# Nanobody variants against an acidic surface of ParB

This site on the bacterial chromosome partitioning protein ParB posed a problem of mixed chemistry: carboxylates on a short helical stretch lay beside strands carrying nonpolar side chains. Carboxylates are comfortable in water, and a binder that covers them has to pay for the water it displaces.

Target sequence: MRKQYHIREVNGDTLAWDVDKLVKISEHYLPKEVMIESIDDIDKNFWFQGKDDVPSVREIAKHIEYAEKTSFKYPVILSSDGSVMDGMHRILKAMMKGKETIKVVQFLEDPEPDHKNKSLKELKY

Starting nanobody: AVQLQASGGGFVQPGGSLRLSCAASGFFLSSHIMGWFRQAPGKEREFVSYIRGRDGSNYYADSVKGRFTISRDNSKNTVYLQMNSLRAEDTATYYCAKIKPSSDLTSAESYAYWGQGTQVTVSS

Here is the predicted structure of the unmutated complex.
Amino acid sequence: MRKQYHIREVNGDTLAWDVDKLVKISEHYLPKEVMIESIDDIDKNFWFQGKDDVPSVREIAKHIEYAEKTSFKYPVILSSDGSVMDGMHRILKAMMKGKETIKVVQFLEDPEPDHKNKSLKELKY
Amino acid sequence: AVQLQASGGGFVQPGGSLRLSCAASGFFLSSHIMGWFRQAPGKEREFVSYIRGRDGSNYYADSVKGRFTISRDNSKNTVYLQMNSLRAEDTATYYCAKIKPSSDLTSAESYAYWGQGTQVTVSS
């Protein structure tokens, strides 16, 4: 099973967080409900940022399928700045169902990235 | 970077009108919740109004309902607060702010990117 990573570009650096570690850390936080439209990342290019990441009908269909399979039992994980670190497919599912709010955990301080300036190929075996 | 610049304050007689502006940069207003708050000397920051980005729906504190109107112009990336029938108790510094992840749209703690505000003084 492939590891999942959250990737962020900061001042020319590529930072990566192991999602399994983010989930474990988040379990120490109390979830809260927030308005979906208070989450800035829903209006940004979230999934199609690489040169080969084309928002084709096929790729959009994959994201819809992933969203249909997610569960609302687990909170979305937000960075301290409110950006989405895990659970964007749960947000997509909630939006498709017409929900106004979603359960989140927001870090007070972000965990340190697990990797810096490594490609996705280097992160996967 | 997100910045908000409130302006349009001044001195006005009771019963007068003012229009405040909140110019936004670093993001587009069309998908975000924006709020107006005010703070009189010695008091806590008080909710005035908010406008939802998606559908433009709005909400007002009871103290200003019927006298104040929040609106926006997405082409200018600006939120407005039209203040009519001003009273002495409306004297305050007025601030605009952008929502953070929250479900309490009337709490100042739910908002961020506060500017310096603009002073409104209602006096004869």

All structures and changes in binding were computed, and none was measured. Numbering runs sequentially along each chain, without an antibody scheme. Every substitution was in the binder, and each mutant was compared with the parent sequence, meaning the best design up to that point.

In the starting model, the binder's CDR1 set S31, H32 and I33 against target D43, D40 and E37, respectively, while R52 in CDR2 formed salt bridges with target E37 and E100. In CDR3, K98 paired with target D40, I99 rested on target S38, and P101 through S103 lay along the target's strand.

## The acidic helix and the neighboring strand

With S31->G/K100->P, the predicted association with the target deteriorated sharply. Binder S31 had lain against target D43 and hydrogen-bonded to it, whereas K100 had only grazed target S38. The mutant could not be placed reliably. Glycine loosens a backbone and proline constrains it, so either substitution might have disturbed its loop.

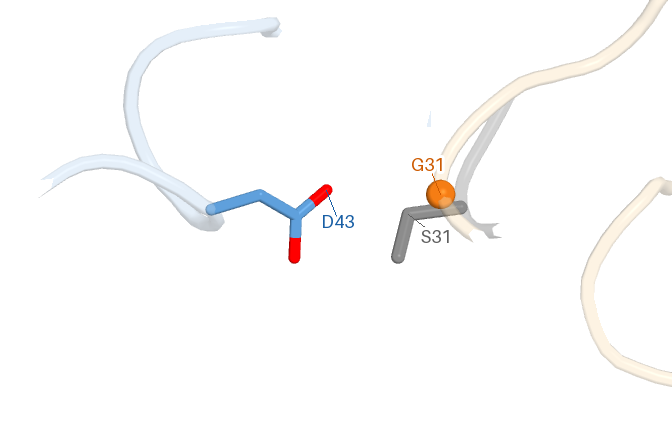
S31->G near target D43, with the mutant laid onto the parent's pose, the old side chain in gray, the new in orange and the target in blue. Throughout, dashed lines are the polar contacts of just the one model drawn; the text counts only contacts that most of the models share.

S102->N was computed to be about equivalent to the parent sequence, which stayed in place. Like serine, asparagine made a main-chain hydrogen bond with the backbone of target M35 and a backbone hydrogen bond to target S38. Elsewhere, target D43 exchanged its hydrogen bond with binder S31 for a salt bridge with binder R54, perhaps an even trade.

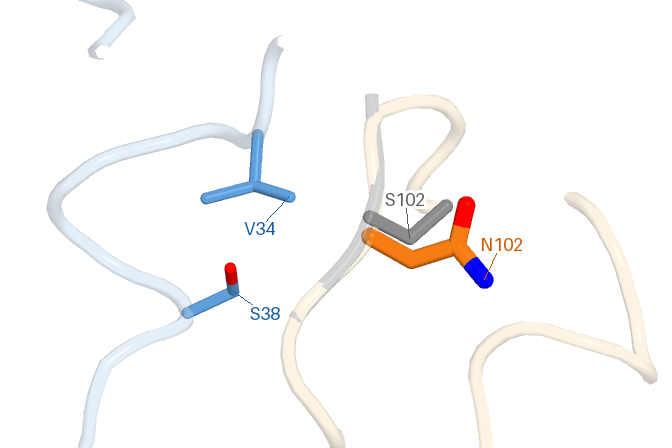
S102->N beside target V34 and S38.

When R54->K/K98->Y was made, predicted binding went down steeply. Binder K98 had formed a salt bridge with target D40, while R54 had hardly reached target E37. No dependable pose emerged. I would suspect the lost charge at 98 before the conservative exchange at 54, but the two were not separated.

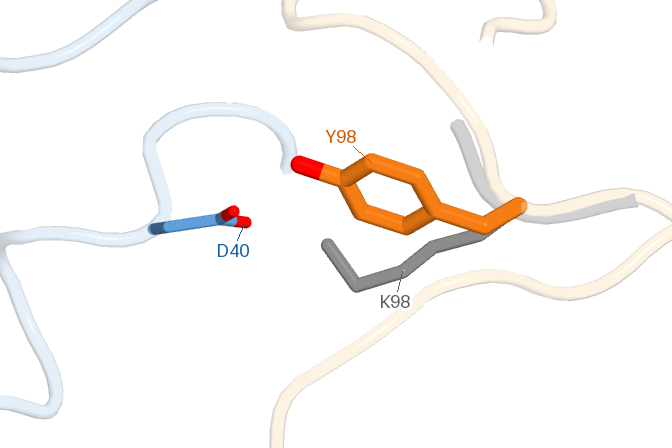
K98->Y near target D40, with the mutant laid onto the parent's pose.

## CDR1 and CDR2 around the rim

After L29->V/N58->T, the modelled interface was more stable, and this mutant became the parent sequence. Neither position held a lasting contact with the target before or after, and binder S31 even lost its hydrogen bond to target D43. The contacts did not explain the gain.

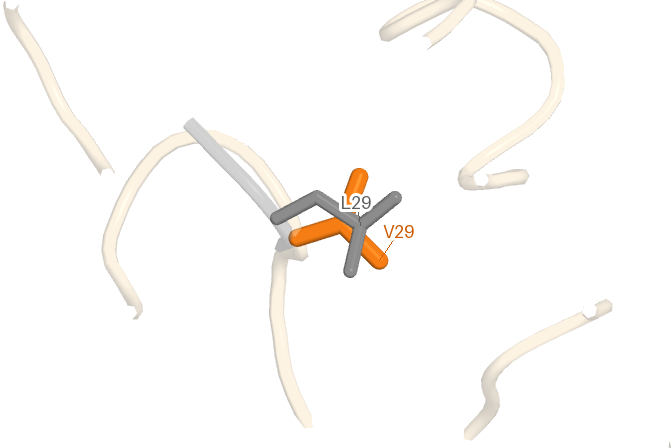
L29->V, with no target residue near enough to be drawn.

The I33->L/G53->D mutant was predicted to bind less well. Binder I33 had pressed against target E37, which leucine only brushed. G53 had scarcely met E37, but the aspartate lay against target D43, bringing two negative charges together. Binder S103 also lost its hydrogen bond to the backbone of target E33. Looser packing and repulsion could both have contributed.

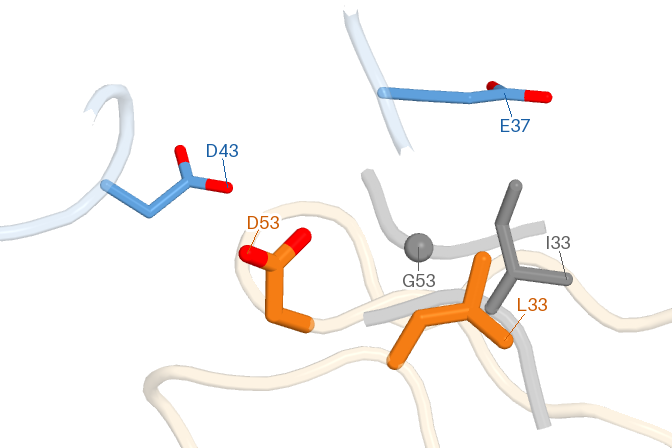
I33->L/G53->D with target E37 and D43.

## CDR3 along the strand, CDR1 along the helix

For S102->M, the computed consequence for complex formation was a large loss. Serine had made backbone hydrogen bonds with target M35 and S38, and methionine left no trustworthy pose. Since asparagine had been tolerated, a long, nonpolar side chain probably suited this close approach of the two chains poorly.

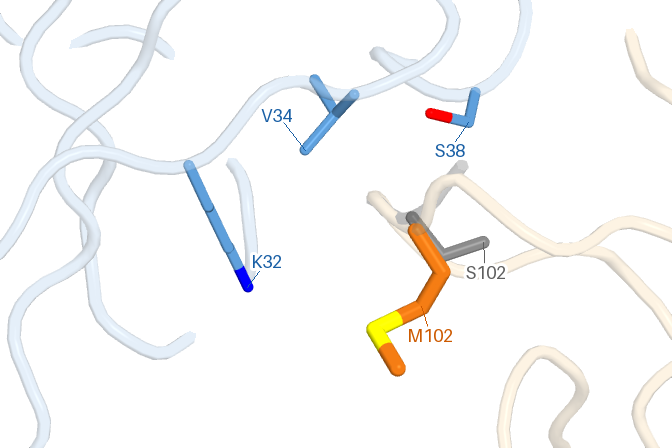
S102->M with target K32, V34 and S38.

With H32->N, the predicted association seemed to hold, and the parent sequence was retained. Histidine had touched and hydrogen-bonded to target D40, whereas asparagine made only glancing contact. That suggested the histidine's interaction had been worth fairly little.

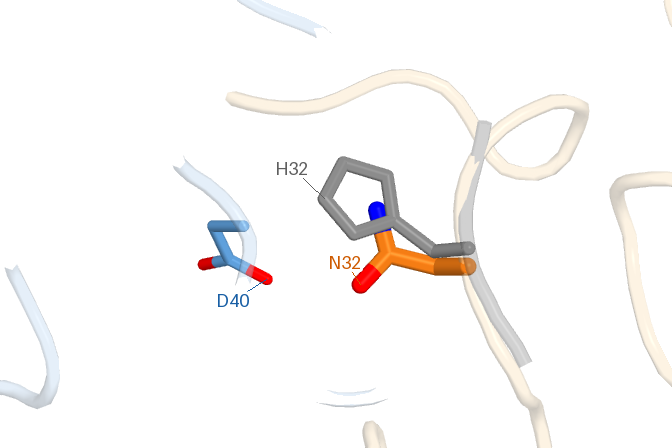
H32->N beside target D40.

Against the parent sequence, P101->N/L105->Y came out far weaker in the prediction. Binder P101 had nestled against target V34 and L78, and L105 against target M35. The mutant had no well-defined placement. Both substitutions brought polar groups to nonpolar contacts, and either could have been responsible.

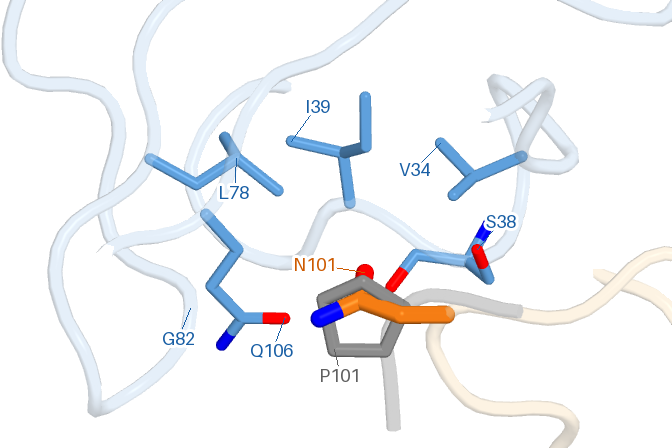
P101->N among target V34, S38, I39, L78, G82 and Q106.

On making I33->N, expected binding fell a long way. Isoleucine had leaned on target E37, and the asparagine mutant could not be positioned with confidence. Glutamate has a hydrocarbon stem beneath its charge, which may be why a nonpolar neighbor served better here than a polar one.

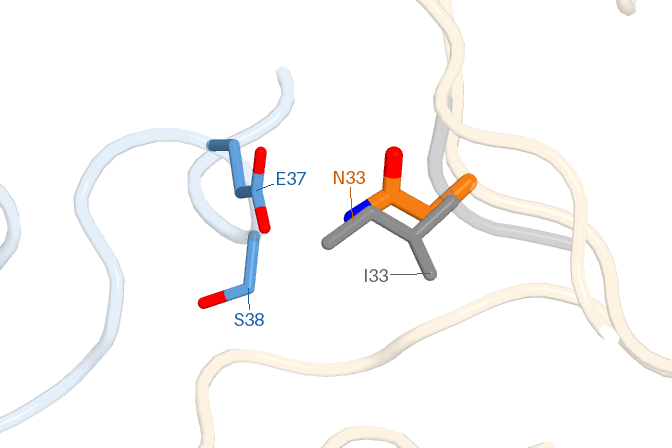
I33->N beside target E37 and S38.

The modelled interface after P101->Q was much less stable. Proline's contacts with target V34 and L78 gave way to an uncertain pose, so changing this position alone was enough for a large loss. The ring plausibly supplied both a compact nonpolar surface and a stiff backbone, and glutamine offered neither.

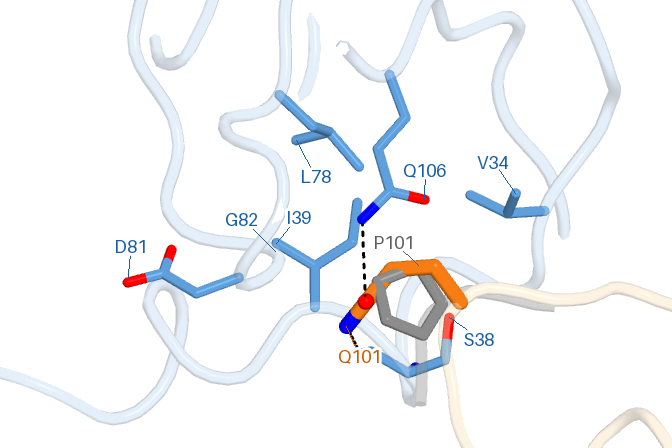
P101->Q among target V34, S38, I39, L78, D81, G82 and Q106.

As for I99->F/L105->G, it was predicted to bind far worse. Binder I99 had sat against target S38 and L105 against target M35, but no convincing arrangement was found for the mutant. Phenylalanine may have crowded the first contact, and glycine had no side chain to offer the second; their shares remained unresolved.

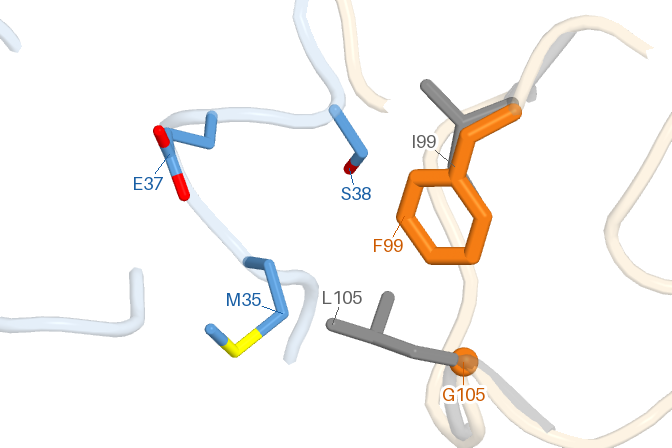
I99->F/L105->G laid onto the parent's pose, with target M35, E37 and S38.

## The CDR1 loop and the backbone contacts of CDR3

H32->K brought a computed gain in complex formation and was carried forward. Histidine had hydrogen-bonded to target D40; lysine still lay against that residue and formed salt bridges with both it and target D43. Binder G53 also gained a backbone hydrogen bond to target E37. Since neutral asparagine had changed little, lysine's positive charge and reach were the likely advantages.

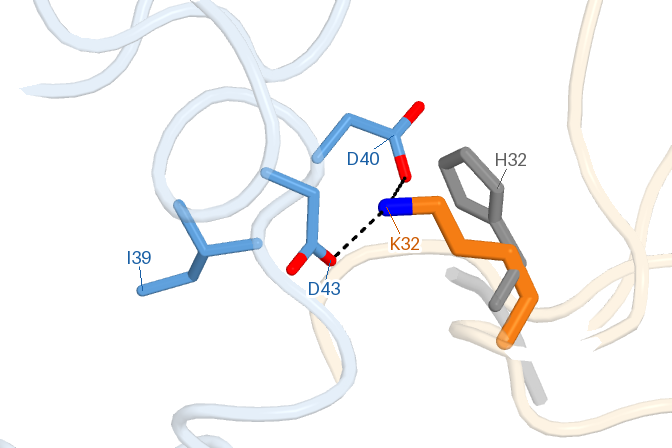
H32->K with target I39, D40 and D43.

With F28->T/S102->D, the predicted association improved, and this mutant became the parent sequence. Position 28 had no persistent target contact either way, and D102 kept the backbone hydrogen bonds to target M35 and S38. Binder P101 gained a backbone hydrogen bond to target K32, and binder S103 settled against target V34. Meanwhile, binder S31, K32 and P101 lost their packing against target D43, D40 and G82, respectively. CDR3 may have seated itself better along the strand, though neither substitution could be credited alone.

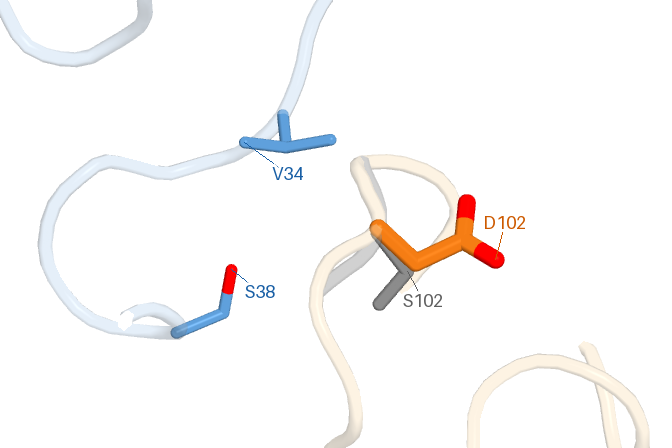
S102->D beside target V34 and S38.

Compared with that parent, K98->H/D102->Q was computed to be far weaker. The salt bridge from binder K98 to target D40 disappeared, with histidine only skimming the carboxylate. Glutamine preserved the backbone hydrogen bonds to target M35 and S38. The lost bridge was the visible suspect, although glutamine's length could also have mattered, as methionine's may have.

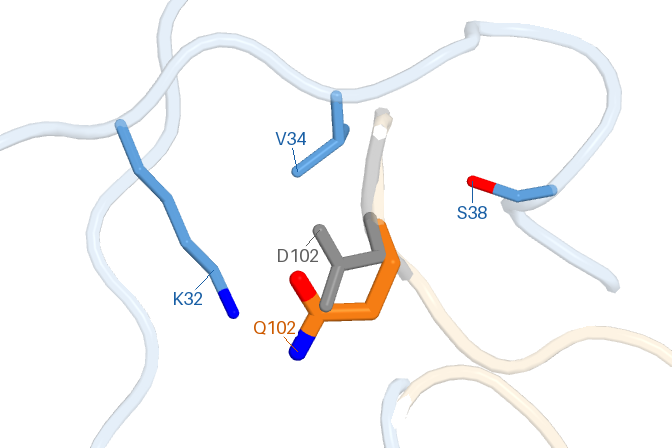
D102->Q with target K32, V34 and S38.

## Packing against the helix and strands

When I33->L was made alone, predicted binding went down. In this parent, isoleucine touched both target M35 and E37, while leucine kept only E37. The two side chains are isomers, so the position of the branch apparently mattered. Leucine may therefore have contributed to the earlier loss with I33->L/G53->D.

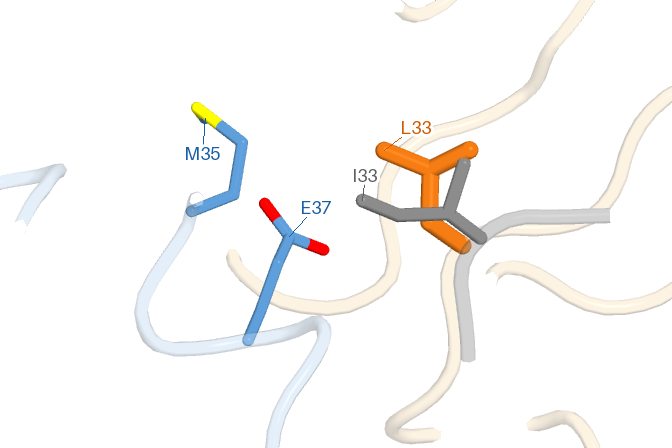
I33->L beside target M35 and E37.

After I33->T/D102->A, the modelled interface was far less stable. Threonine replaced the packing against target M35 and E37 with a hydrogen bond to E37, while alanine retained the backbone bonds to target M35 and S38. Binder K32 regained its packing against target D40, but binder P101 lost its bond to target K32, and S103 its contact with target V34. The result fitted a preference for isoleucine at 33, for aspartate at 102, or both.

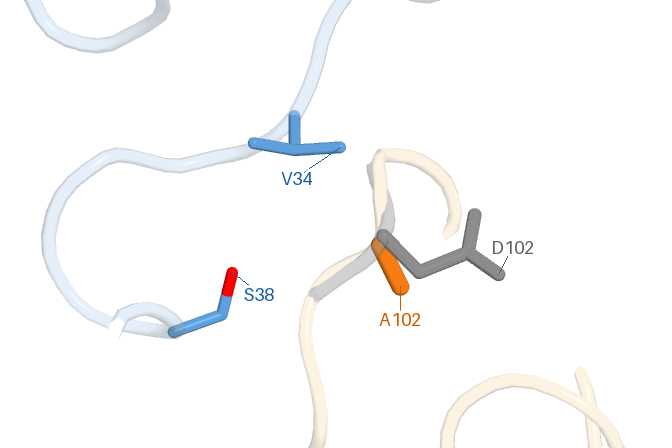
D102->A beside target V34 and S38.

The R54->D/P101->L mutant was expected to bind much worse, and its pose was unresolved. Binder R54 had made no consistent contact, whereas P101 had rested on target L78 and made a backbone hydrogen bond to target K32. Leucine may have been a poor stand-in for the ring despite being nonpolar, but reversing a charge near an acidic surface could also have hurt.

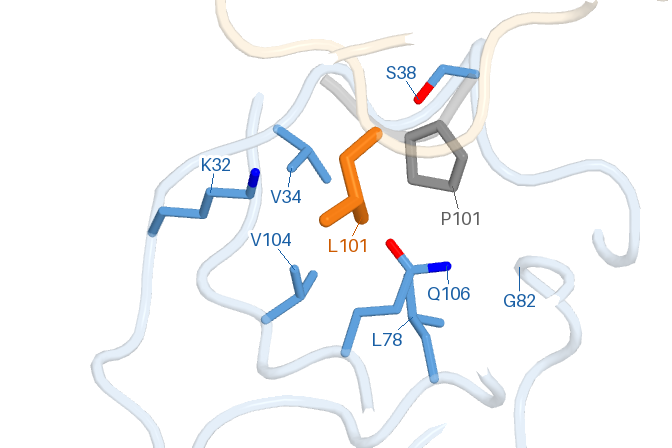
P101->L among target K32, V34, S38, L78, G82, V104 and Q106.

## The whole interface

The best design of the series carried F28->T/L29->V/H32->K/N58->T/S102->D. It was predicted to bind far better than the start, with a confidently modelled interface.

Its sequence: AVQLQASGGGFVQPGGSLRLSCAASGFTVSSKIMGWFRQAPGKEREFVSYIRGRDGSTYYADSVKGRFTISRDNSKNTVYLQMNSLRAEDTATYYCAKIKPDSDLTSAESYAYWGQGTQVTVSS

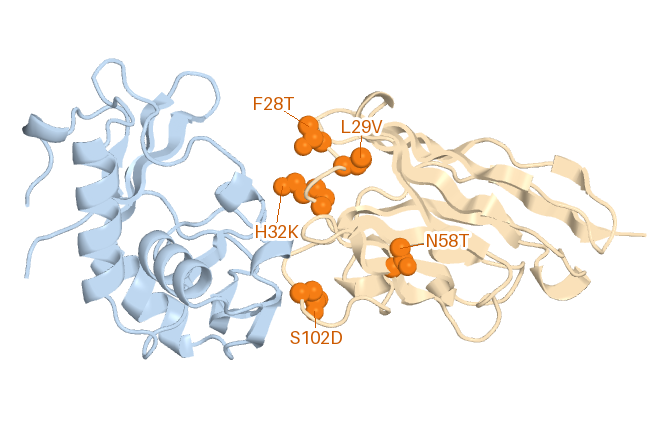
The whole complex, with the target in pale blue, the binder in pale orange and the side chains that differ from the start as orange spheres.

The predictions favored positive side chains facing the target's carboxylates: lysine at binder 32 for D40 and D43, and lysine at 98 for D40, although 98 was only changed alongside other positions. Binder R52 bridged target E37 and E100 but was never varied.

They also favored particular nonpolar shapes: isoleucine at binder 33 against target M35 and E37, proline at 101 against target L78 and, less certainly, isoleucine at 99 against target S38. Along the strand, binder 102 and S103 hydrogen-bonded to the target's backbone. Short polar side chains suited 102, where serine and asparagine were comparable and aspartate belonged to a favorable pair.

The changes to avoid, on these predictions, were leucine or a polar residue at binder 33, replacement of P101, and a long side chain at 102. Paired substitutions also cautioned against removing the charge at 98 or placing an acid in CDR2 near the target's own.